# Mutations at the interface between a minibinder and a nuclease

The target is a nuclease, or possibly one domain of it. Its binding site combines a lysine- and arginine-rich loop with neighbouring strand and helix surfaces.

Target sequence: MEKDIERWLGNQLKNLGCIYMKFVSPGNDGVPDRIIILPGGLVVFAELKGKKGRLRPNQRVQIERMRKLGASVSVVTGKLGATLFVDDIRRAIHELSSTRISKDSNSKNH

Starting minibinder, 69 residues: MKEEMRNELLEALEFYKETSEPAELYQVVDNYSDDKELEEKVNQFIDLFKRLPSLSKEEFIEEMERIIQ

Folding the sequences together gives this model.
Amino acid sequence: MEKDIERWLGNQLKNLGCIYMKFVSPGNDGVPDRIIILPGGLVVFAELKGKKGRLRPNQRVQIERMRKLGASVSVVTGKLGATLFVDDIRRAIHELSSTRISKDSNSKNH
Amino acid sequence: MKEEMRNELLEALEFYKETSEPAELYQVVDNYSDDKELEEKVNQFIDLFKRLPSLSKEEFIEEMERIIQ
């Protein structure tokens, strides 16, 4: 992924209150590049690809294994993919906040 | 739409049909996002991609095929 897009992505996630870290697992090939922790504790993994980047076979296998167990893994490709990913994260954070606010509000009136 | 873009989208759509992974579709559209002759088509695809979380797989494929047409 181009450095300016990667920097922009990291800044967006930090501004949303996320922890954004490199993810490494020595001895386990094909793990996603990043781990993201959202406000509220949800964990999302991201594989970052540039304009011409493709998932390697070992990356596909590992991502499929993680998704099968219910892990949230996104493949983030280029500027458009990064923009869509940030929108998804913002939406997830909003839904978590709205659930807490709705729960408190609804206890009185509805 | 340019024949190159159409062919790349059809290939990426076949991959999506097999895997449910939209990343290659995003990559193709992003690669053409600076072409002013394709701006309207690119915007149509981007708007569709934003709706993907609310669509079934079959609905998304149908809408992709309509825009590619």

All structures and outcomes here are computed, and none has been confirmed by experiment.

Binder helix 2 supplies most of the starting interface. Its Q27 hydrogen-bonds to the backbone of target G50, K51 and G53, D30 bonds to the backbone of target K79, and E24 forms a salt bridge with target R54. Just before this helix, E21 pairs with target R67. Binder Y26, V29, I46 and F49 cover a hydrophobic patch formed by target L80 and L84. Each candidate adds mutations to the running best, initially this design.

## Helix 2 and its neighbours

The predicted grip of the E21→I + E24→R + D30→R + F49→W candidate on the target loosens sharply. It cannot be placed reliably, so its contacts are unknown. The mutations remove the acidic partners of target R67, R54 and the K79 backbone while adding arginines beside a basic surface. Repulsion is plausible, although the bulkier W49 may also contribute.

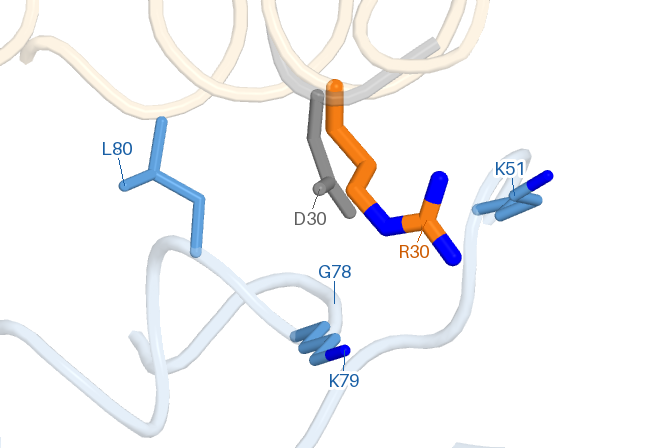
D30→R, overlaid on the earlier pose, with the old side chain gray, the new one orange and target K51, G78, K79 and L80 blue. In every panel, a dashed line is a polar contact in that particular model; the description keeps to bonds found in a majority of the models.

Swapping in A23→I + Y26→L + Q27→D + D30→N gives a much weaker predicted binder, with no dependable placement. Aspartate is shorter than glutamine and lacks its hydrogen-bond donor, so it probably serves the target loop poorly. I23 may also crowd target V75, where alanine fits.

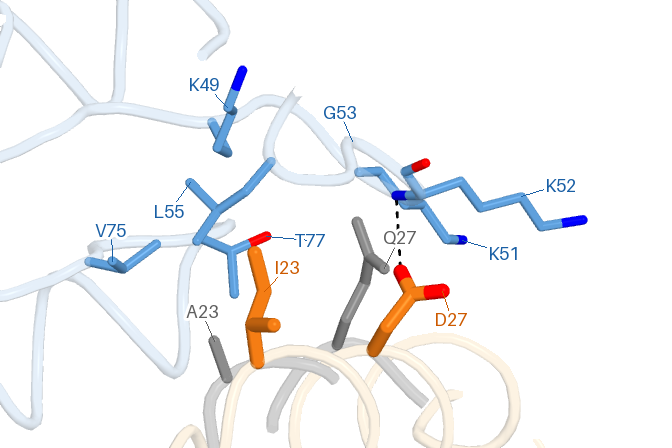
Q27→D and A23→I near target K51, G53, V75 and T77.

Relative to the running best, E24→Y + L25→I + I46→T makes the modelled interaction much stronger, and all three mutations are carried forward. Y24 gives up the salt bridge but still lies against target R54 and adds a hydrogen bond to the target L55 backbone. Tyrosine suits such a spot, offering a flat ring to arginine and a hydroxyl to the main chain. Binder D30 and N31 also gain bonds to the backbone of target L80 and K51, respectively. Position 25 has no lasting target contact, and T46 still meets target L80, so Y24 is the likeliest contributor, though it is not tested alone.

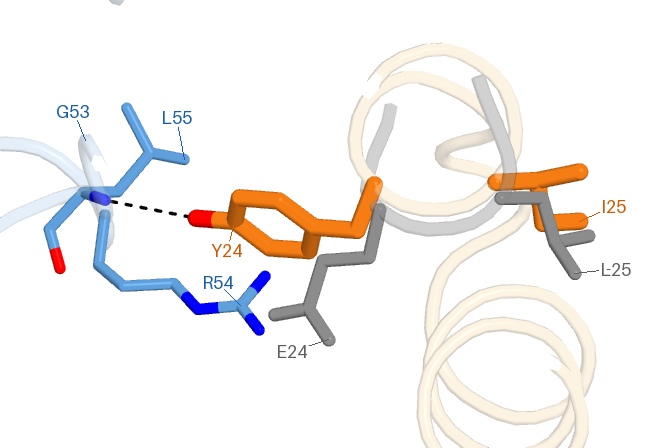
E24→Y and L25→I with target G53, R54 and L55.

## Helix 3, helix 1 and the contact with target R54

For E4→K + D47→A + P53→Y + I67→L, predicted affinity improves, and this candidate becomes the running best. Only position 53, in helix 3, touches the target, resting against its R91 both before and after. Tyrosine may offer that arginine a broader surface, but the other mutations could act through the binder's fold or charge. Binder T46 meanwhile slips away from target L80.

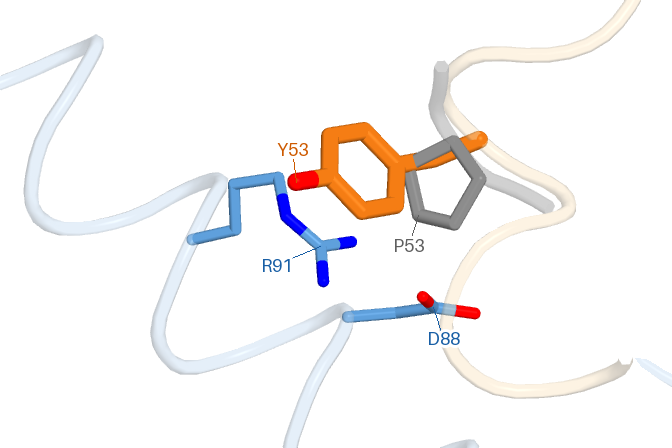
P53→Y beside target D88 and R91.

With F15→Y + Y32→H + Y53→P + I68→M, computed binding comes out weaker than for the running best. In helix 1, Y15 only grazes target R60, which F15 lies against. P53 loses target R91, and binder Q27 loses target K52. Positions 32 and 68 stay off the interface. New contacts around target L80 apparently do not compensate, and no single cause can be assigned.

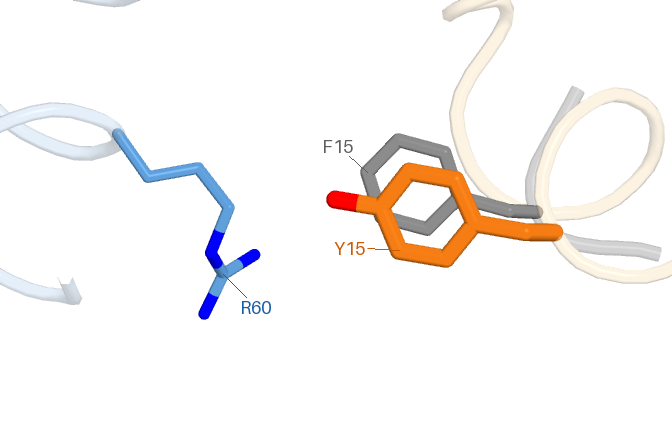
F15→Y beside target R60.

The modelled grip of the Y24→E + T46→I + Y53→P candidate loosens greatly. I46 regains target L80 and P53 still meets target R91, but E24 hardly reaches target R54 and lacks the bond to target L55. Binder Q27 also loses its bonds to target G50 and G53, suggesting that Y24 helps seat helix 2 against the loop.

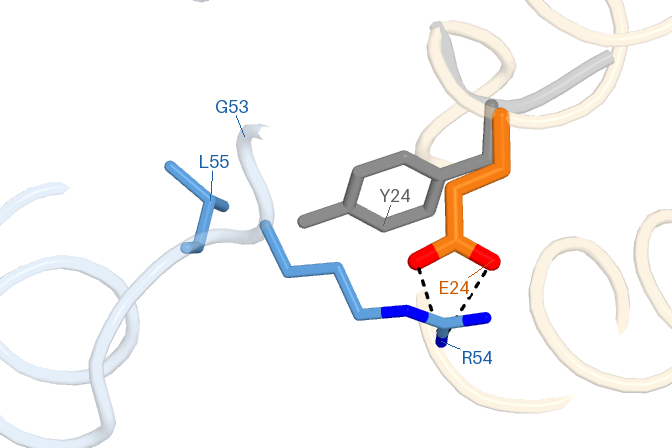
Y24→E beside target G53, R54 and L55.

Swapping in E18→R + S54→D leaves a binder predicted to be weaker. Neither position has a lasting target contact before or after. Elsewhere, binder F15 leaves target R60, while Y53 gains a hydrogen bond to target D88. These indirect shifts do not clearly explain the result.

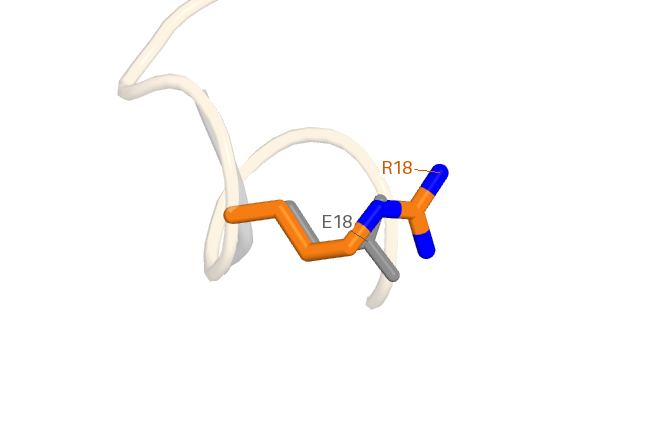
E18→R, with no target residue near enough to be drawn.

Relative to the running best, Y24→S + Y53→P makes the predicted interaction far weaker. No trustworthy bound arrangement emerges. Serine keeps a hydroxyl but is probably too short to cover target R54 and reach the target L55 backbone. The loss of Y53 may add to the effect.

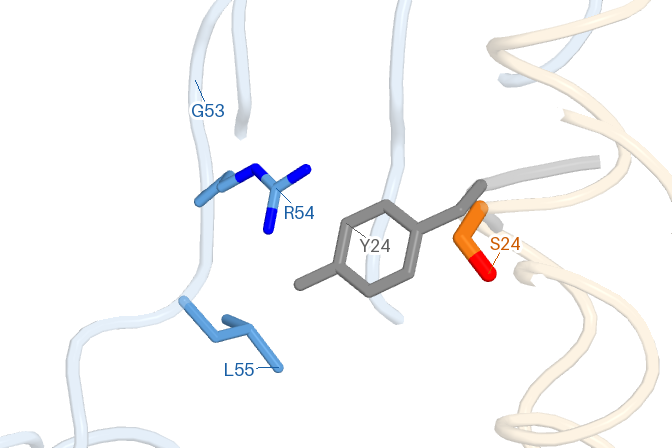
Y24→S beside target G53, R54 and L55.

For M5→F + T46→I + A47→S + Y53→P, expected affinity stays about as it is, and the running best is retained. I46 sits more closely against target L80, P53 keeps the contact with target R91, and positions 5 and 47 remain off the interface. T46→I + Y53→P is thus tolerated here, which points to Y24→E as the main liability when it accompanies the same pair.

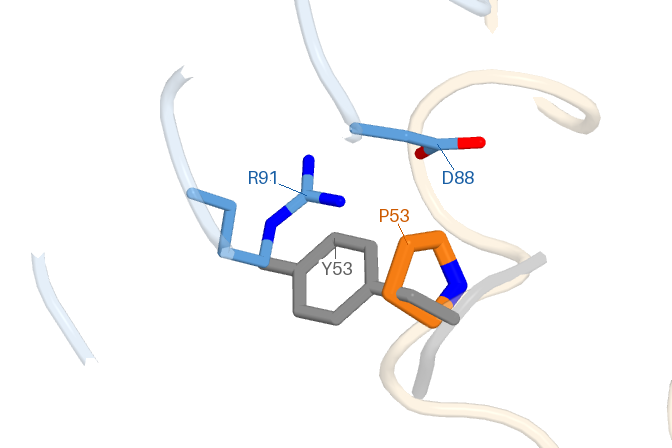
Y53→P beside target D88 and R91.

## Backbone contacts along helix 2

With F15→Y + D30→E + K36→P + Y53→P, predicted binding comes out much weaker than for the running best. E30 keeps the bonds to the backbone of target K79 and L80 and extends its packing to target G78 and K79. P53 still meets target R91, while Y15 merely brushes target L55 and R60. The contacts do not explain so large a loss; strain from the longer acid or from proline in the binder loop is possible.

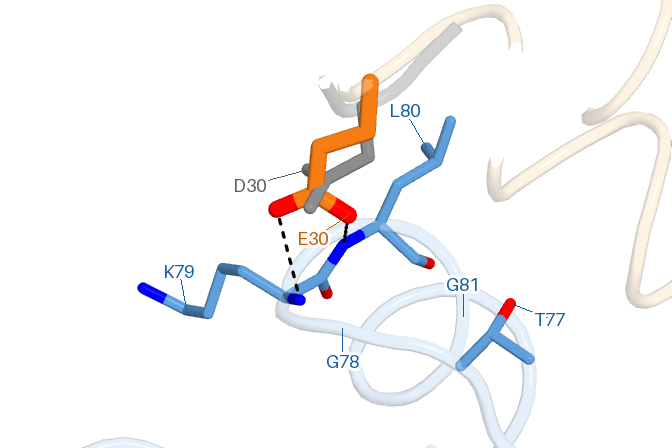
D30→E with target T77, G78, K79, L80 and G81.

The computed grip of the F15→Y + E21→R + Y26→Q + Q27→R candidate loosens sharply, and its position on the target is unresolved. R21 replaces the salt-bridge partner of target R67 with a like charge, and R27 brings a long cation to a lysine-rich loop. Q26 also removes the ring covering target L84. Any of these could contribute.

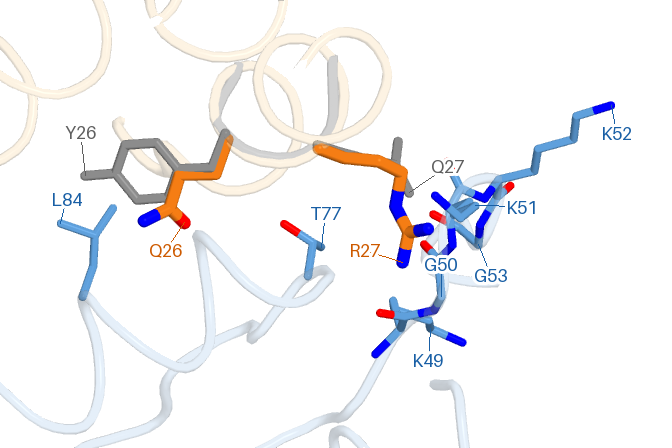
Q27→R and Y26→Q, overlaid on the earlier pose, near target K49 to G53, T77 and L84.

Swapping in Y26→F + Q27→M + D30→L + Y53→K yields a far weaker binder in the prediction, without a reliable bound structure. Methionine and leucine roughly match the size of the residues they replace but cannot reproduce their hydrogen bonds to the target backbone. That loss is a likely cause, and K53 may also repel target R91.

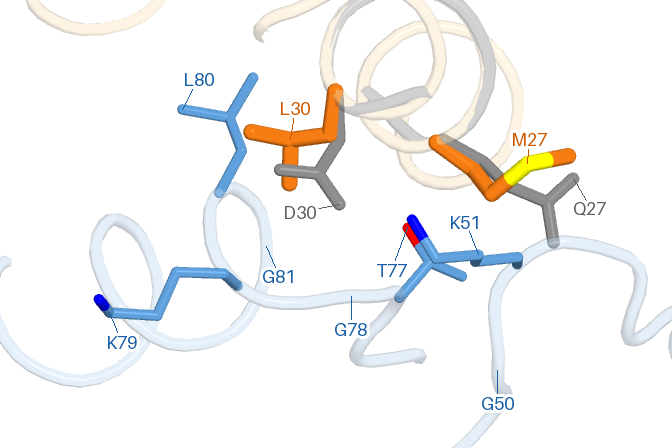
Q27→M and D30→L, overlaid on the earlier pose, near target G50, K51, K79 and L80.

Relative to the running best, F15→Y + Y24→E makes the modelled interaction much weaker. E24 restores the salt bridge with target R54, but the bond to target L55 disappears, and binder Q27 loses its bonds to target G50 and K51. Y15 only skims target R60. Glutamate at position 24 again coincides with a disturbed Q27, suggesting that charge pairing cannot replace the fit of tyrosine.

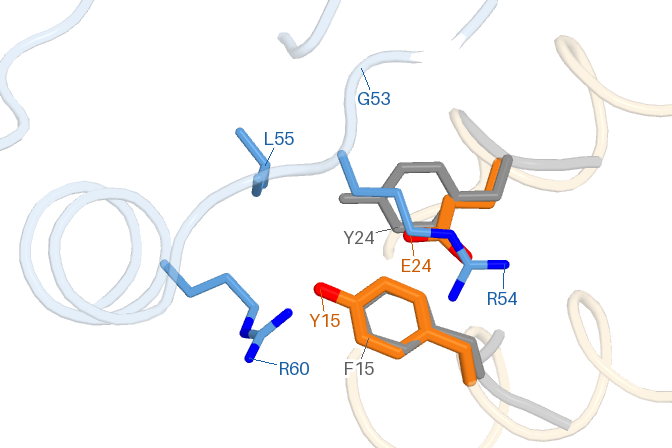
Y24→E and F15→Y with target G53, R54, L55 and R60.

For F15→P + T19→I + Y24→F + D30→G, predicted affinity falls steeply, and the binder has no well-defined placement. F24 lacks the hydroxyl for bonding to target L55, and G30 has no side chain to engage target K79 and L80. Proline may also distort helix 1, where positions 15 and 19 face target R60, so the value of the hydroxyl alone remains unknown.

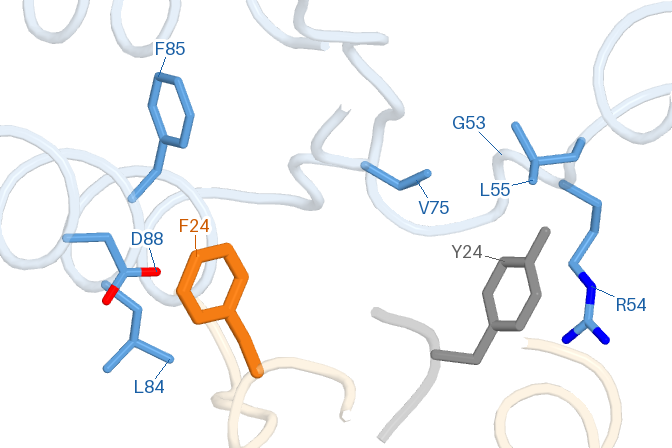
Y24→F, overlaid on the earlier pose, with target residues including G53, R54 and L55.

With K4→E + Y24→E + N31→S + F45→H, computed binding comes out far weaker than for the running best. The complex is too uncertain for contacts to be read. Losing Y24 fits the earlier pattern, and serine may fall short of the target K51 backbone that N31 reaches. Positions 4 and 45 lie off the interface in the running best, though H45 could unsettle the fold.

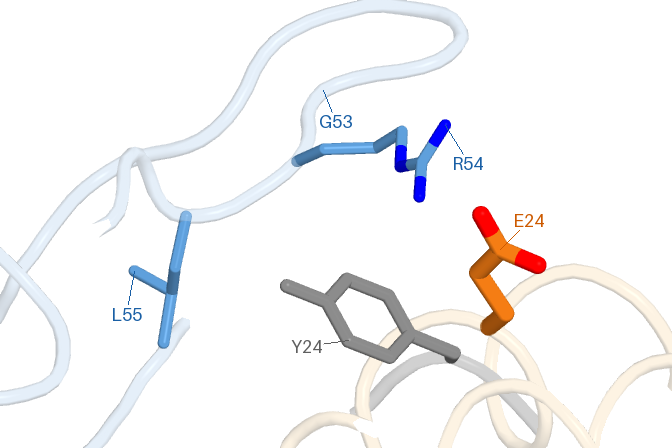
Y24→E near target G53, R54 and L55.

## The surfaces facing target R60 and L84

The predicted grip of the F15→Y + L52→K candidate tightens, and both mutations are carried forward. Y15 makes only glancing contact with target R60, and position 52 has no persistent target contact as either residue, so the contacts do not explain the gain. An indirect effect of K52 is possible but is not isolated. The result cautions against blaming F15→Y for earlier losses in which it takes part.

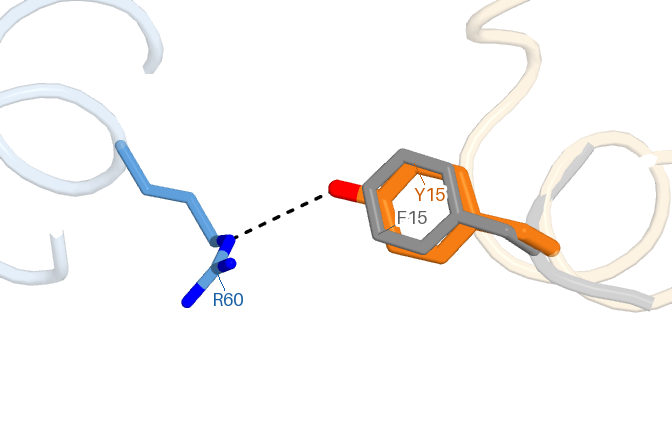
F15→Y next to target R60.

Swapping in Y15→K + Y26→W produces a binder expected to be much weaker, and its placement is uncertain. K15 puts a positive charge near target R60, while tryptophan may be too large for the space Y26 occupies against target L84. The two effects cannot be separated.

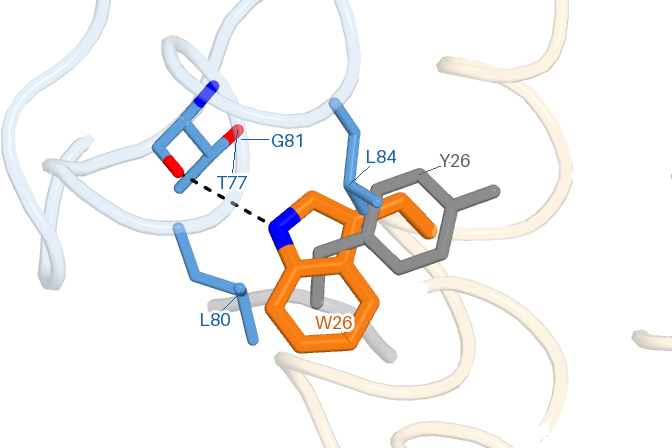
Y26→W with target T77, L80, G81 and L84.

## The interface as a whole

The best design overall carries E4→K + F15→Y + E24→Y + L25→I + I46→T + D47→A + L52→K + P53→Y + I67→L. It is predicted to bind far more strongly than the starting design, and its interface is modelled with confidence.

Final sequence: MKEKMRNELLEALEYYKETSEPAYIYQVVDNYSDDKELEEKVNQFTALFKRKYSLSKEEFIEEMERLIQ

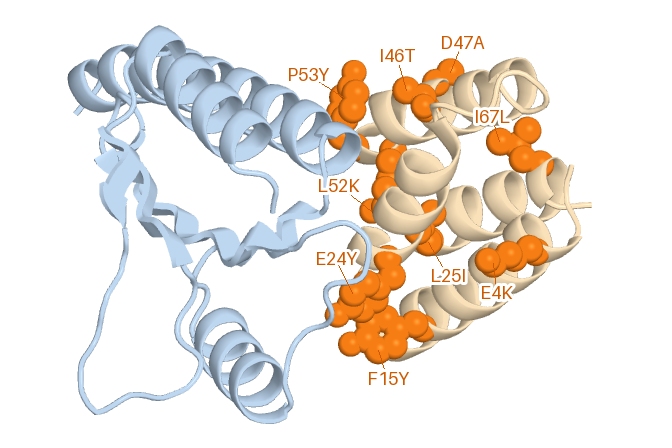
The final complex, with the target pale blue, the binder pale orange and side chains that differ from the start as orange spheres.

The predictions favor a binder whose helix 2 hydrogen-bonds to the target's exposed backbone. The best-supported choice is tyrosine at position 24, lying against target R54 and reaching target L55; every candidate that replaces it with glutamate, serine or phenylalanine fares much worse. Glutamine at 27 and asparagine at 31 suit the loop around target K51, and the short acid D30 suits the backbone of target K79 and L80, although these positions are only changed alongside others.

Around this polar centre, the favored design keeps an acid at 21 for target R67, a small residue at 23 against target V75, and hydrophobic packing from Y26, V29 and F49 over target L80 and L84. Positions 46 and 53 appear more permissive. The predictions disfavor combinations that place positive charges opposite the target's arginines and lysines, strip hydrogen-bonding groups from positions 24, 27 or 30, or add bulk at 23 or 26.